# Side-chain swaps in a minibinder against the NrdR ATP-cone domain

The target was the ATP-cone domain of the transcriptional repressor NrdR from Lactobacillus delbrueckii subsp. bulgaricus.

Target sequence: LLVIKNDGTREAFSREKILNGVAAACQKRPVTSEQLNKLVDNVENRIRAKGVSEIYSKEIGELVMDQLADIDDVAYIRFASIYRQFTDMSS

Starting design: NFLRRRRNPKIRRRAYRAGSKYSPPIYRYLFGGGDDEEAEEEFNKAATKFADATDEIVEDVEAEEQ

A model of the two together, with the target as the first chain:
Amino acid sequence: LLVIKNDGTREAFSREKILNGVAAACQKRPVTSEQLNKLVDNVENRIRAKGVSEIYSKEIGELVMDQLADIDDVAYIRFASIYRQFTDMSS
Amino acid sequence: NFLRRRRNPKIRRRAYRAGSKYSPPIYRYLFGGGDDEEAEEEFNKAATKFADATDEIVEDVEAEEQ
Repeated sequence: LLVIKNDGTREAFSREKILNGVAAACQKRPVTSEQLNKLVDNVENRIRAKGVSEIYSKEIGELVMDQLADIDDVAYIRFASIYRQFTDMSS
Repeated sequence: NFLRRRRNPKIRRRAYRAGSKYSPPIYRYLFGGGDDEEAEEEFNKAATKFADATDEIVEDVEAEEQ
């Protein structure tokens, strides 16, 4: 499974990067390691269910936001604020 | 409470603005192909600063609205 990055390069899928990203978004929030690991598991399962060999990093970001929306409002705001900089053609 | 913060326009606007300050190293690590030790270190620093900034934003907005 390859991730297509914003610059068009391809990178091997990394659970660690996803986990690092959501853990950073959840700093100082009442979110447990169990919740973080379950979030990443759910994202991986949704990606596997697509049955594809390549996925855009933007698609992974959307899956993460869907999960964070149910977990913590501030973590969601943090992640979405970064994600939207590049989907909305930043200013 | 959960939905209130996420839908608060002052919090959303200020968080978006703060995100633009810290987003380059965060975006590079997560979405842009940065995968070396330097990229991860800069990600961690920027992510911590951004988390602190959003905590301050929420605190300030909630104080203003009381």

The starting design, a 66-residue minibinder, met the target with three helices. The first lay near target Asp73 and Tyr76. The second ran along target Ile82 to Phe86 and reached Lys5 and Asn6, while the third crossed target Asn20 to Lys28 and Arg78. Every structure and outcome here was computed, with no affinity measured.

Each mutant was compared with the working design, the best found up to that point. Swapped residues always belong to the binder.

## 1. Phe2Glu + Asp35Asn

Both residues sat in loops: Phe2 grazed target Asp73, and Asp35 bridged to target Lys17 while lying near Glu11. The mutant was predicted to bind about as well, so the starting design stayed. Glu2 packed on target Asp73 but approached the like-charged Asp72, and Asn35 shed both a salt bridge and a repulsion. Gains and losses may have cancelled.

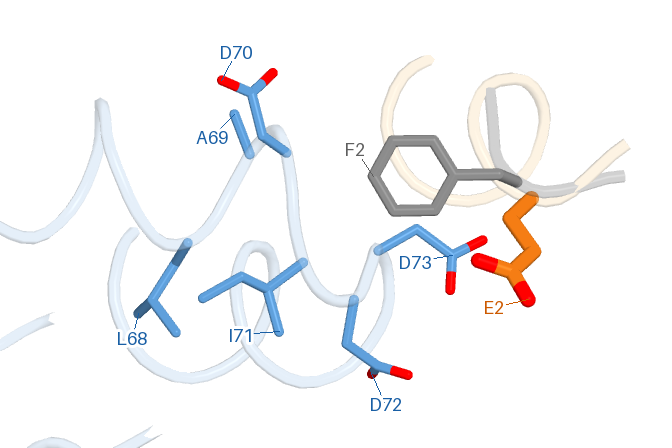
Phe2Glu near target Asp72 and Asp73, with the old side chain gray, the new one orange and target residues blue. Here and below, any dashes link polar atoms that lie close in one sampled model; some don't hold up in repeat predictions, and the text doesn't count them.

## 2. Phe2Tyr + Phe43Ser

Phe2 had only its light touch on target Asp73, while Phe43, in helix 3, packed on target Asn20 and Ala24. Predicted binding worsened. Neither new residue held a steady contact, and serine was probably too small to cover the patch under the ring.

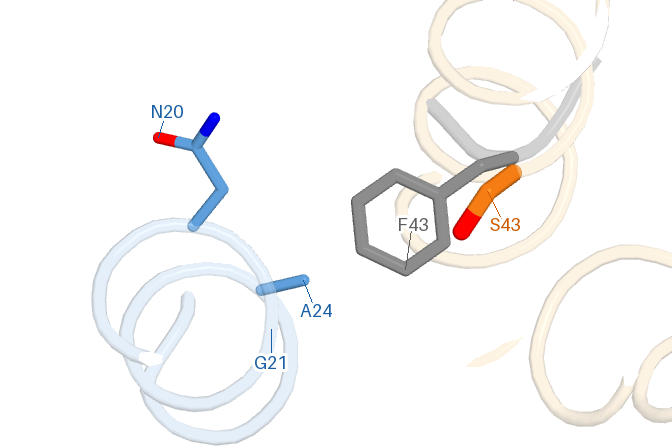
Phe43Ser beside target Asn20, Gly21 and Ala24.

## 3. Ser20Thr + Tyr29Leu

In helix 2, Ser20 brushed target Gln85, and Tyr29 packed on target Lys17 and hydrogen-bonded to Asn20. This pair was predicted to bind worse, and could not be placed reliably on the target. Leucine's lack of a hydrogen-bonding side chain was one possible cause.

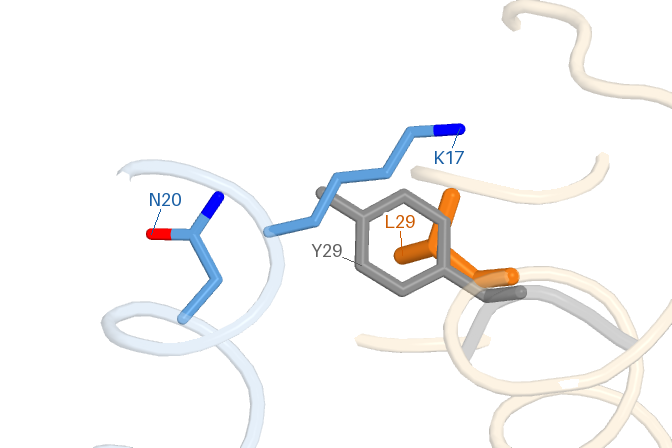
Tyr29Leu with target Lys17 and Asn20.

## 4. Phe50Asp + Asp55Asn

In helix 3, Phe50 lay against target Arg78, Ser81 and Ile82, and Asp55 formed a salt bridge with Arg78. The mutant was predicted to bind far worse. No dependable pose emerged, perhaps because a charge replaced a packed ring just as a neighbouring salt bridge was removed.

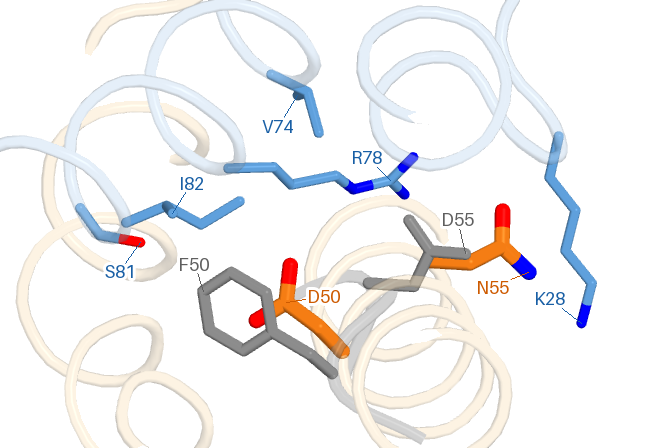
Phe50Asp + Asp55Asn around target Arg78, Ser81 and Ile82.

## 5. Tyr27Ile + Thr54Val

Tyr27, in helix 2, hydrogen-bonded to target Asn6 and packed on it and Phe86. Thr54, in helix 3, packed on and hydrogen-bonded to target Arg78. Predicted binding was far better, and this became the working design.

Ile27 packed on target Gln85 and Phe86, and Val54 still rested on Arg78. Binder Phe31 gained contacts with target Ser57 and Phe86, and binder Ile11 with target Ile77. Closer nonpolar packing apparently outweighed the lost hydrogen bonds, though neither swap was tested alone.

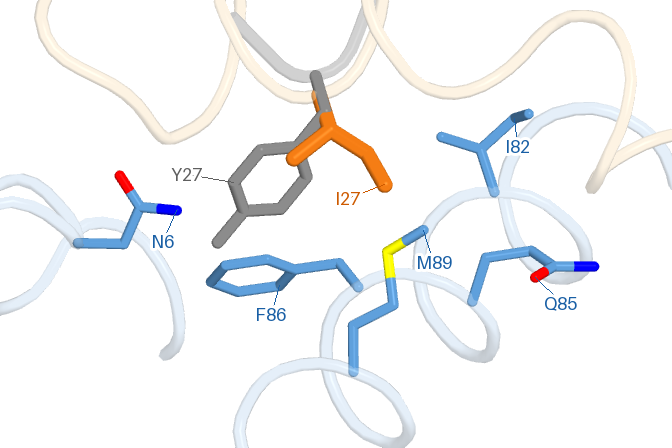
Tyr27Ile among target Asn6, Gln85 and Phe86.

## 6. Arg6Leu + Tyr16His

Arg6, in helix 1, hydrogen-bonded to the backbone of target Ala69 and packed on Ala69, Tyr76 and Ile77. Tyr16, in helix 2, lay on target Arg84 and Gln85 and hydrogen-bonded to Asp88. The prediction was for worse binding. Leu6 touched only target Asp73 and Tyr76, while His16 traded the Asp88 bond for one to Gln85. Both replacements may have lacked reach.

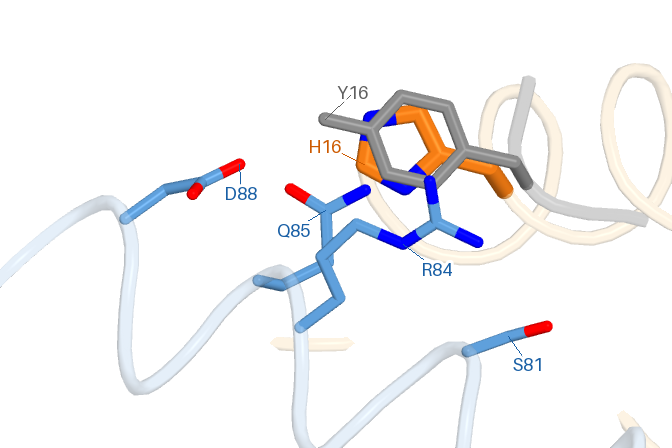
Tyr16His near target Arg84, Gln85 and Asp88.

## 7. Tyr16Phe + Leu30Val

Tyr16 offered its hydroxyl to target Asp88, and Leu30, at the end of helix 2, made a backbone hydrogen bond to target Lys5. These swaps were predicted to bind worse. Phe16 kept the ring packing but lost the Asp88 bond, and Val30 only skimmed target Lys5 and Lys17. Either loss could have been responsible.

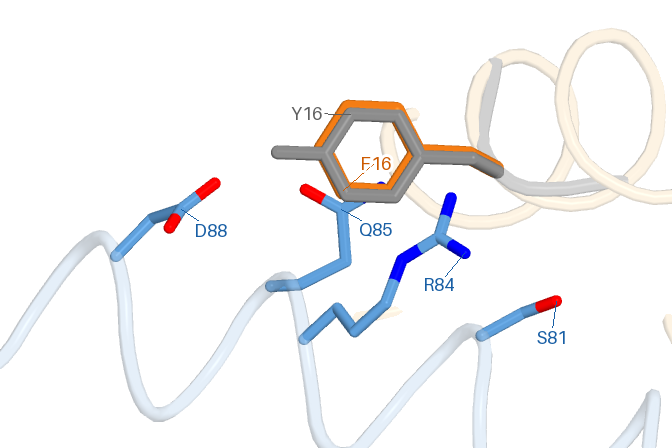
Tyr16Phe with target Arg84, Gln85 and Asp88.

## 8. Ile27Leu + Ala51Arg

Ile27 packed on target Gln85 and Phe86, and Ala51, in helix 3, on target Arg78. The result was far worse predicted binding, with an uncertain pose. A bulky positive residue beside target Arg78 plausibly caused crowding and repulsion, although leucine's different branching may also have mattered.

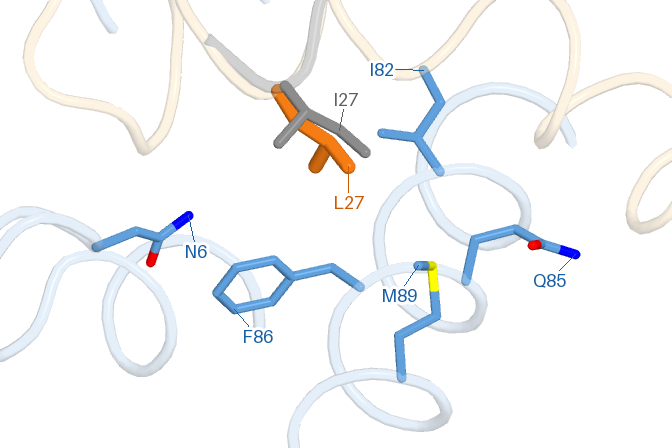
Ile27Leu beside target Gln85 and Phe86.

## 9. Arg4Asp + Phe31Glu

Arg4, in helix 1, hardly met target Asp73. Phe31, closing helix 2, packed on target Ser57, Tyr83 and Phe86, with backbone bonds to Asn6 and Ser57. This mutant was predicted to bind worse. Asp4 found no lasting partner, and Glu31 hydrogen-bonded to target Lys5, Asn6 and Ser57 but left Tyr83. Polar bonds seemed a poor substitute for aromatic packing.

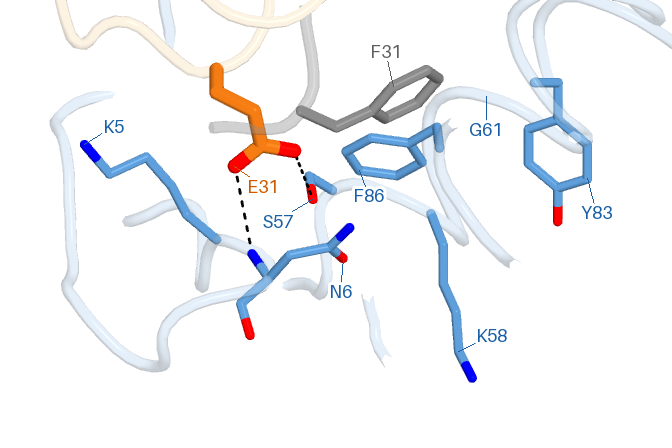
Phe31Glu among target Lys5, Asn6, Ser57, Tyr83 and Phe86.

## 10. Ile26Val + Ala47Arg

Ile26, in helix 2, packed on target Ile82, and Ala47, in helix 3, sat lightly by target Ala24 and Gln27. Binding was predicted to be far worse. Val26 still met target Ile82 and Arg47 packed on Ala24, while binder Gly34 lost its bond to target Lys17. These contacts did not explain so large a drop.

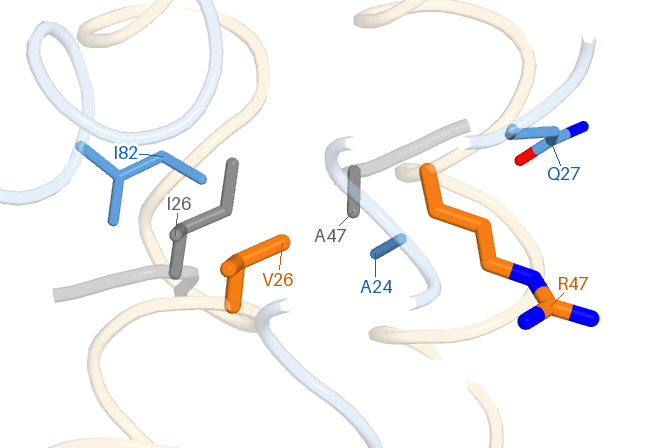
Ile26Val + Ala47Arg with target Ala24, Gln27 and Ile82.

## 11. Arg6Glu + Ile27Tyr

Arg6 bonded to the backbone of target Ala69, and Ile27 covered target Gln85 and Phe86. The pair was predicted to bind far worse. Glu6 lost that bond and put a negative charge near target Asp73, while the restored Tyr27 packed only on Phe86. Repulsion and poorer packing probably both contributed.

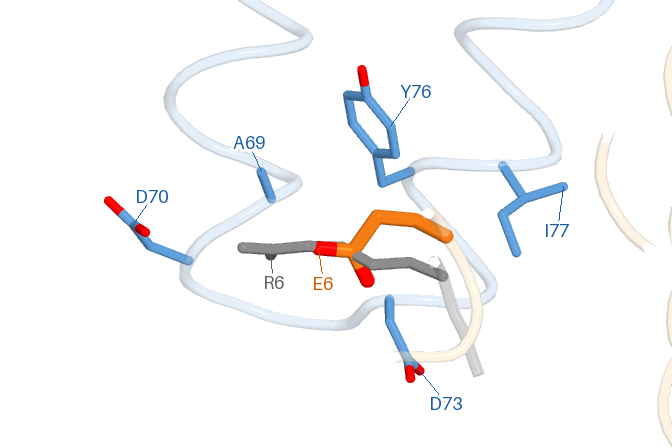
Arg6Glu near target Ala69, Asp73 and Tyr76.

## 12. Ile11Phe + Phe31Lys

Ile11, early in helix 2, rested on target Ile77, and Phe31 on target Ser57, Tyr83 and Phe86. Far worse binding was predicted, and the binder's position was unresolved. Lysine, like glutamate before it, may have been ill suited to that aromatic patch, and the larger Phe11 could have added strain.

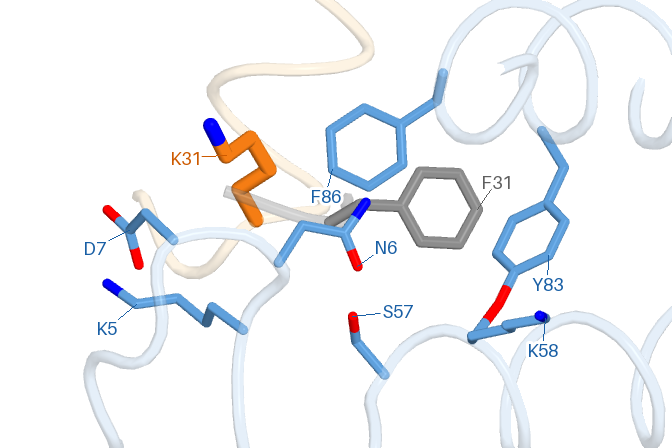
Phe31Lys beside target Ser57, Tyr83 and Phe86.

## 13. Ser20Asp + Phe50Trp

Ser20 lay at the edge of target Gln85, and Phe50 packed on target Arg78, Ser81 and Ile82. The mutant was predicted to bind far worse. Asp20 remained marginal, while Trp50 spread onto target Ala24, Ala25 and Phe79 and added hydrogen bonds. Binder Tyr16, however, lost its Gln85 packing and Asp88 bond on the target. The larger ring may have pushed helix 2 out of place.

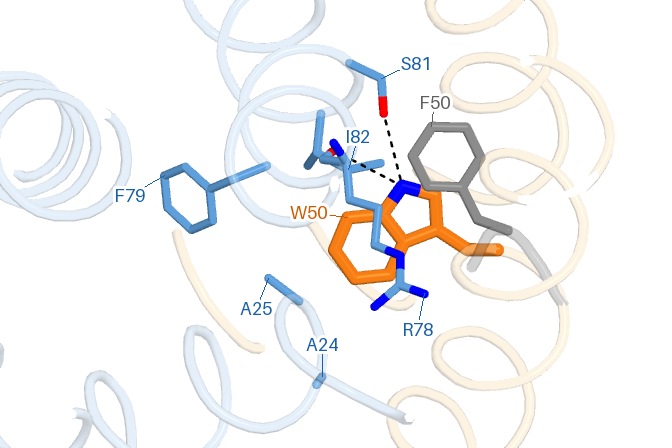
Phe50Trp among target Ala24, Arg78, Phe79 and Ile82.

## 14. Arg6Gln + Gly19Asp

Arg6 spanned target Ala69, Tyr76 and Ile77, and Gly19, in helix 2, scarcely touched target Ile82 and Gln85. Predicted binding fell sharply, leaving no trustworthy pose. Glutamine lacked arginine's length and charge, and aspartate may have been hard to accommodate so near the target helix.

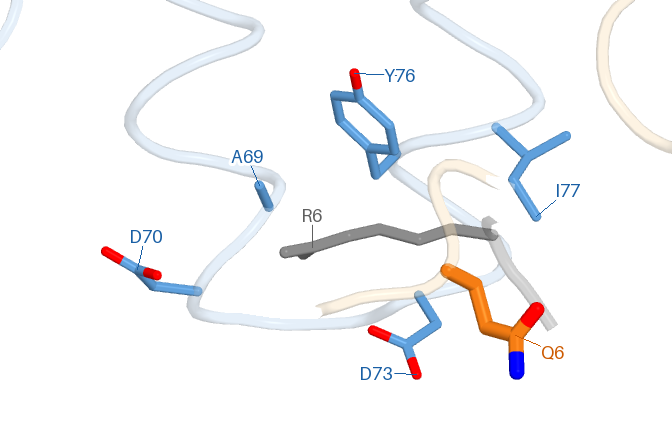
Arg6Gln with target Ala69, Tyr76 and Ile77.

## 15. Arg12Glu + Phe43Ser

Arg12, in helix 2, sat near the like-charged target Arg84, and Phe43 covered target Asn20 and Ala24. This combination was predicted to bind far worse. Glu12 formed a salt bridge with target Arg84, but Ser43 again made no stable contact, and binder Ile26 slipped off target Ile82. The bridge apparently could not offset the lost packing.

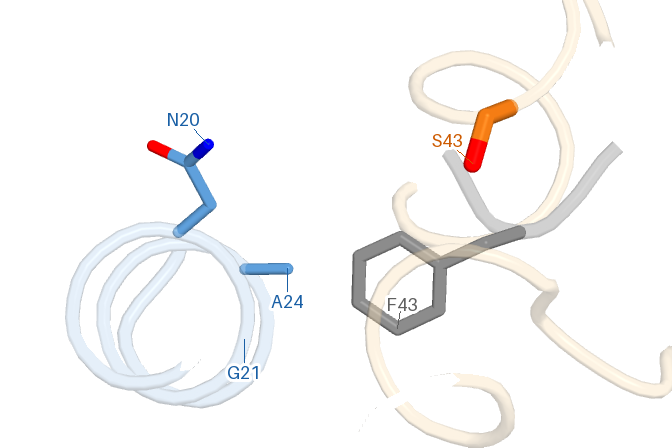
Phe43Ser near target Asn20, Gly21 and Ala24.

## 16. Arg12Phe + Gly33Pro

Arg12 faced target Arg84, and Gly33, in the loop after helix 2, grazed target Lys5 and Asp7. The mutant was predicted to bind better and became the working design. Phe12 packed on target Ala80 and Arg84, replacing a repulsion with surface contact. Pro33 packed on target Asp7 and may have stiffened the loop.

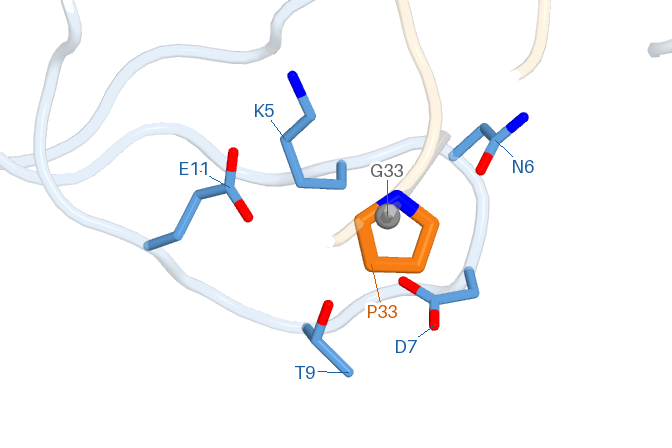
Gly33Pro beside target Lys5, Asn6 and Asp7.

## 17. Gly19Ala + Glu40Lys

Gly19 made little contact with target Ile82 and Gln85, and Glu40, in helix 3, hydrogen-bonded to target Asn20. Better binding was predicted, and both swaps were kept. Ala19 packed on target Ser81 and Gln85, its methyl probably filling a small gap and steadying the helix. Lys40 formed a salt bridge with target Glu16, a charge opposite to its own.

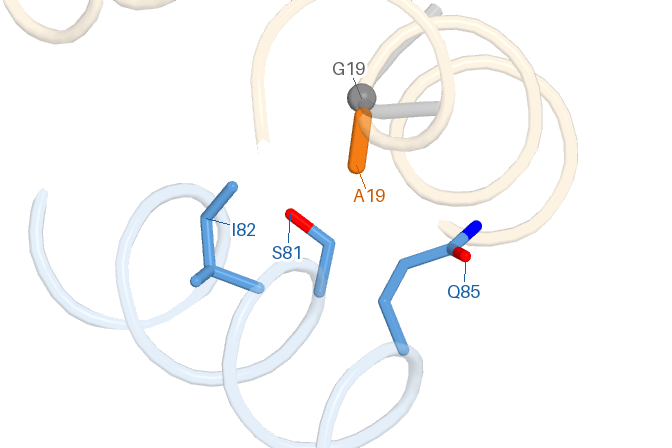
Gly19Ala with target Ser81, Ile82 and Gln85.

## The final design and what the target wants

Mutant 17 was the best overall, carrying Arg12Phe + Gly19Ala + Tyr27Ile + Gly33Pro + Glu40Lys + Thr54Val. It had a confidently modelled interface and was predicted to bind far better than the start.

Final design: NFLRRRRNPKIFRRAYRAASKYSPPIIRYLFGPGDDEEAKEEFNKAATKFADAVDEIVEDVEAEEQ

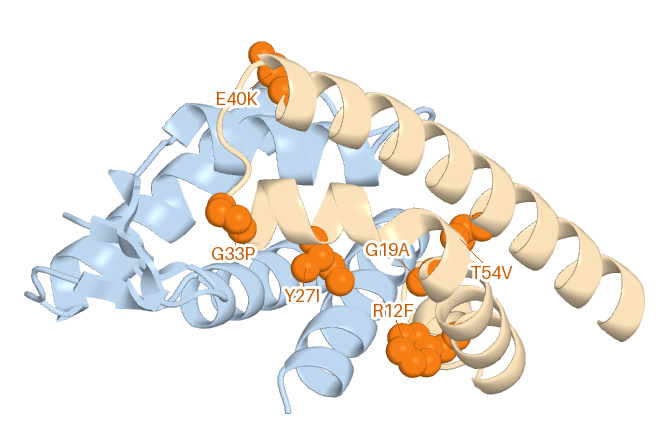
The final complex, with the target pale blue, the binder pale orange and side chains that differ from the start as orange spheres.

Because swaps came in pairs, each positional preference is an inference. The predictions favored well-fitted nonpolar packing along the target helix from Ile77 to Phe86, supplied by binder Ile11, Phe12, Ala19, Ile26, Ile27, Phe31, Phe50 and Val54. They also favored binder Phe43 over target Asn20 and Ala24, and Pro33 against target Asp7.

Around that core, the favored designs had long polar side chains: binder Arg6 by target Ala69 and Tyr76, Tyr16 reaching target Asp88, and Tyr29 reaching target Asn20. Opposite charges paired binder Lys40 with target Glu16 and binder Asp55 with target Arg78.

The predictions argued against charges at binder positions 19, 31 and 50, serine at 43, an acid at 6, and extra bulk at 47, 50 or 51. Added hydrogen bonds or salt bridges did not rescue mutants whose existing packing was disturbed.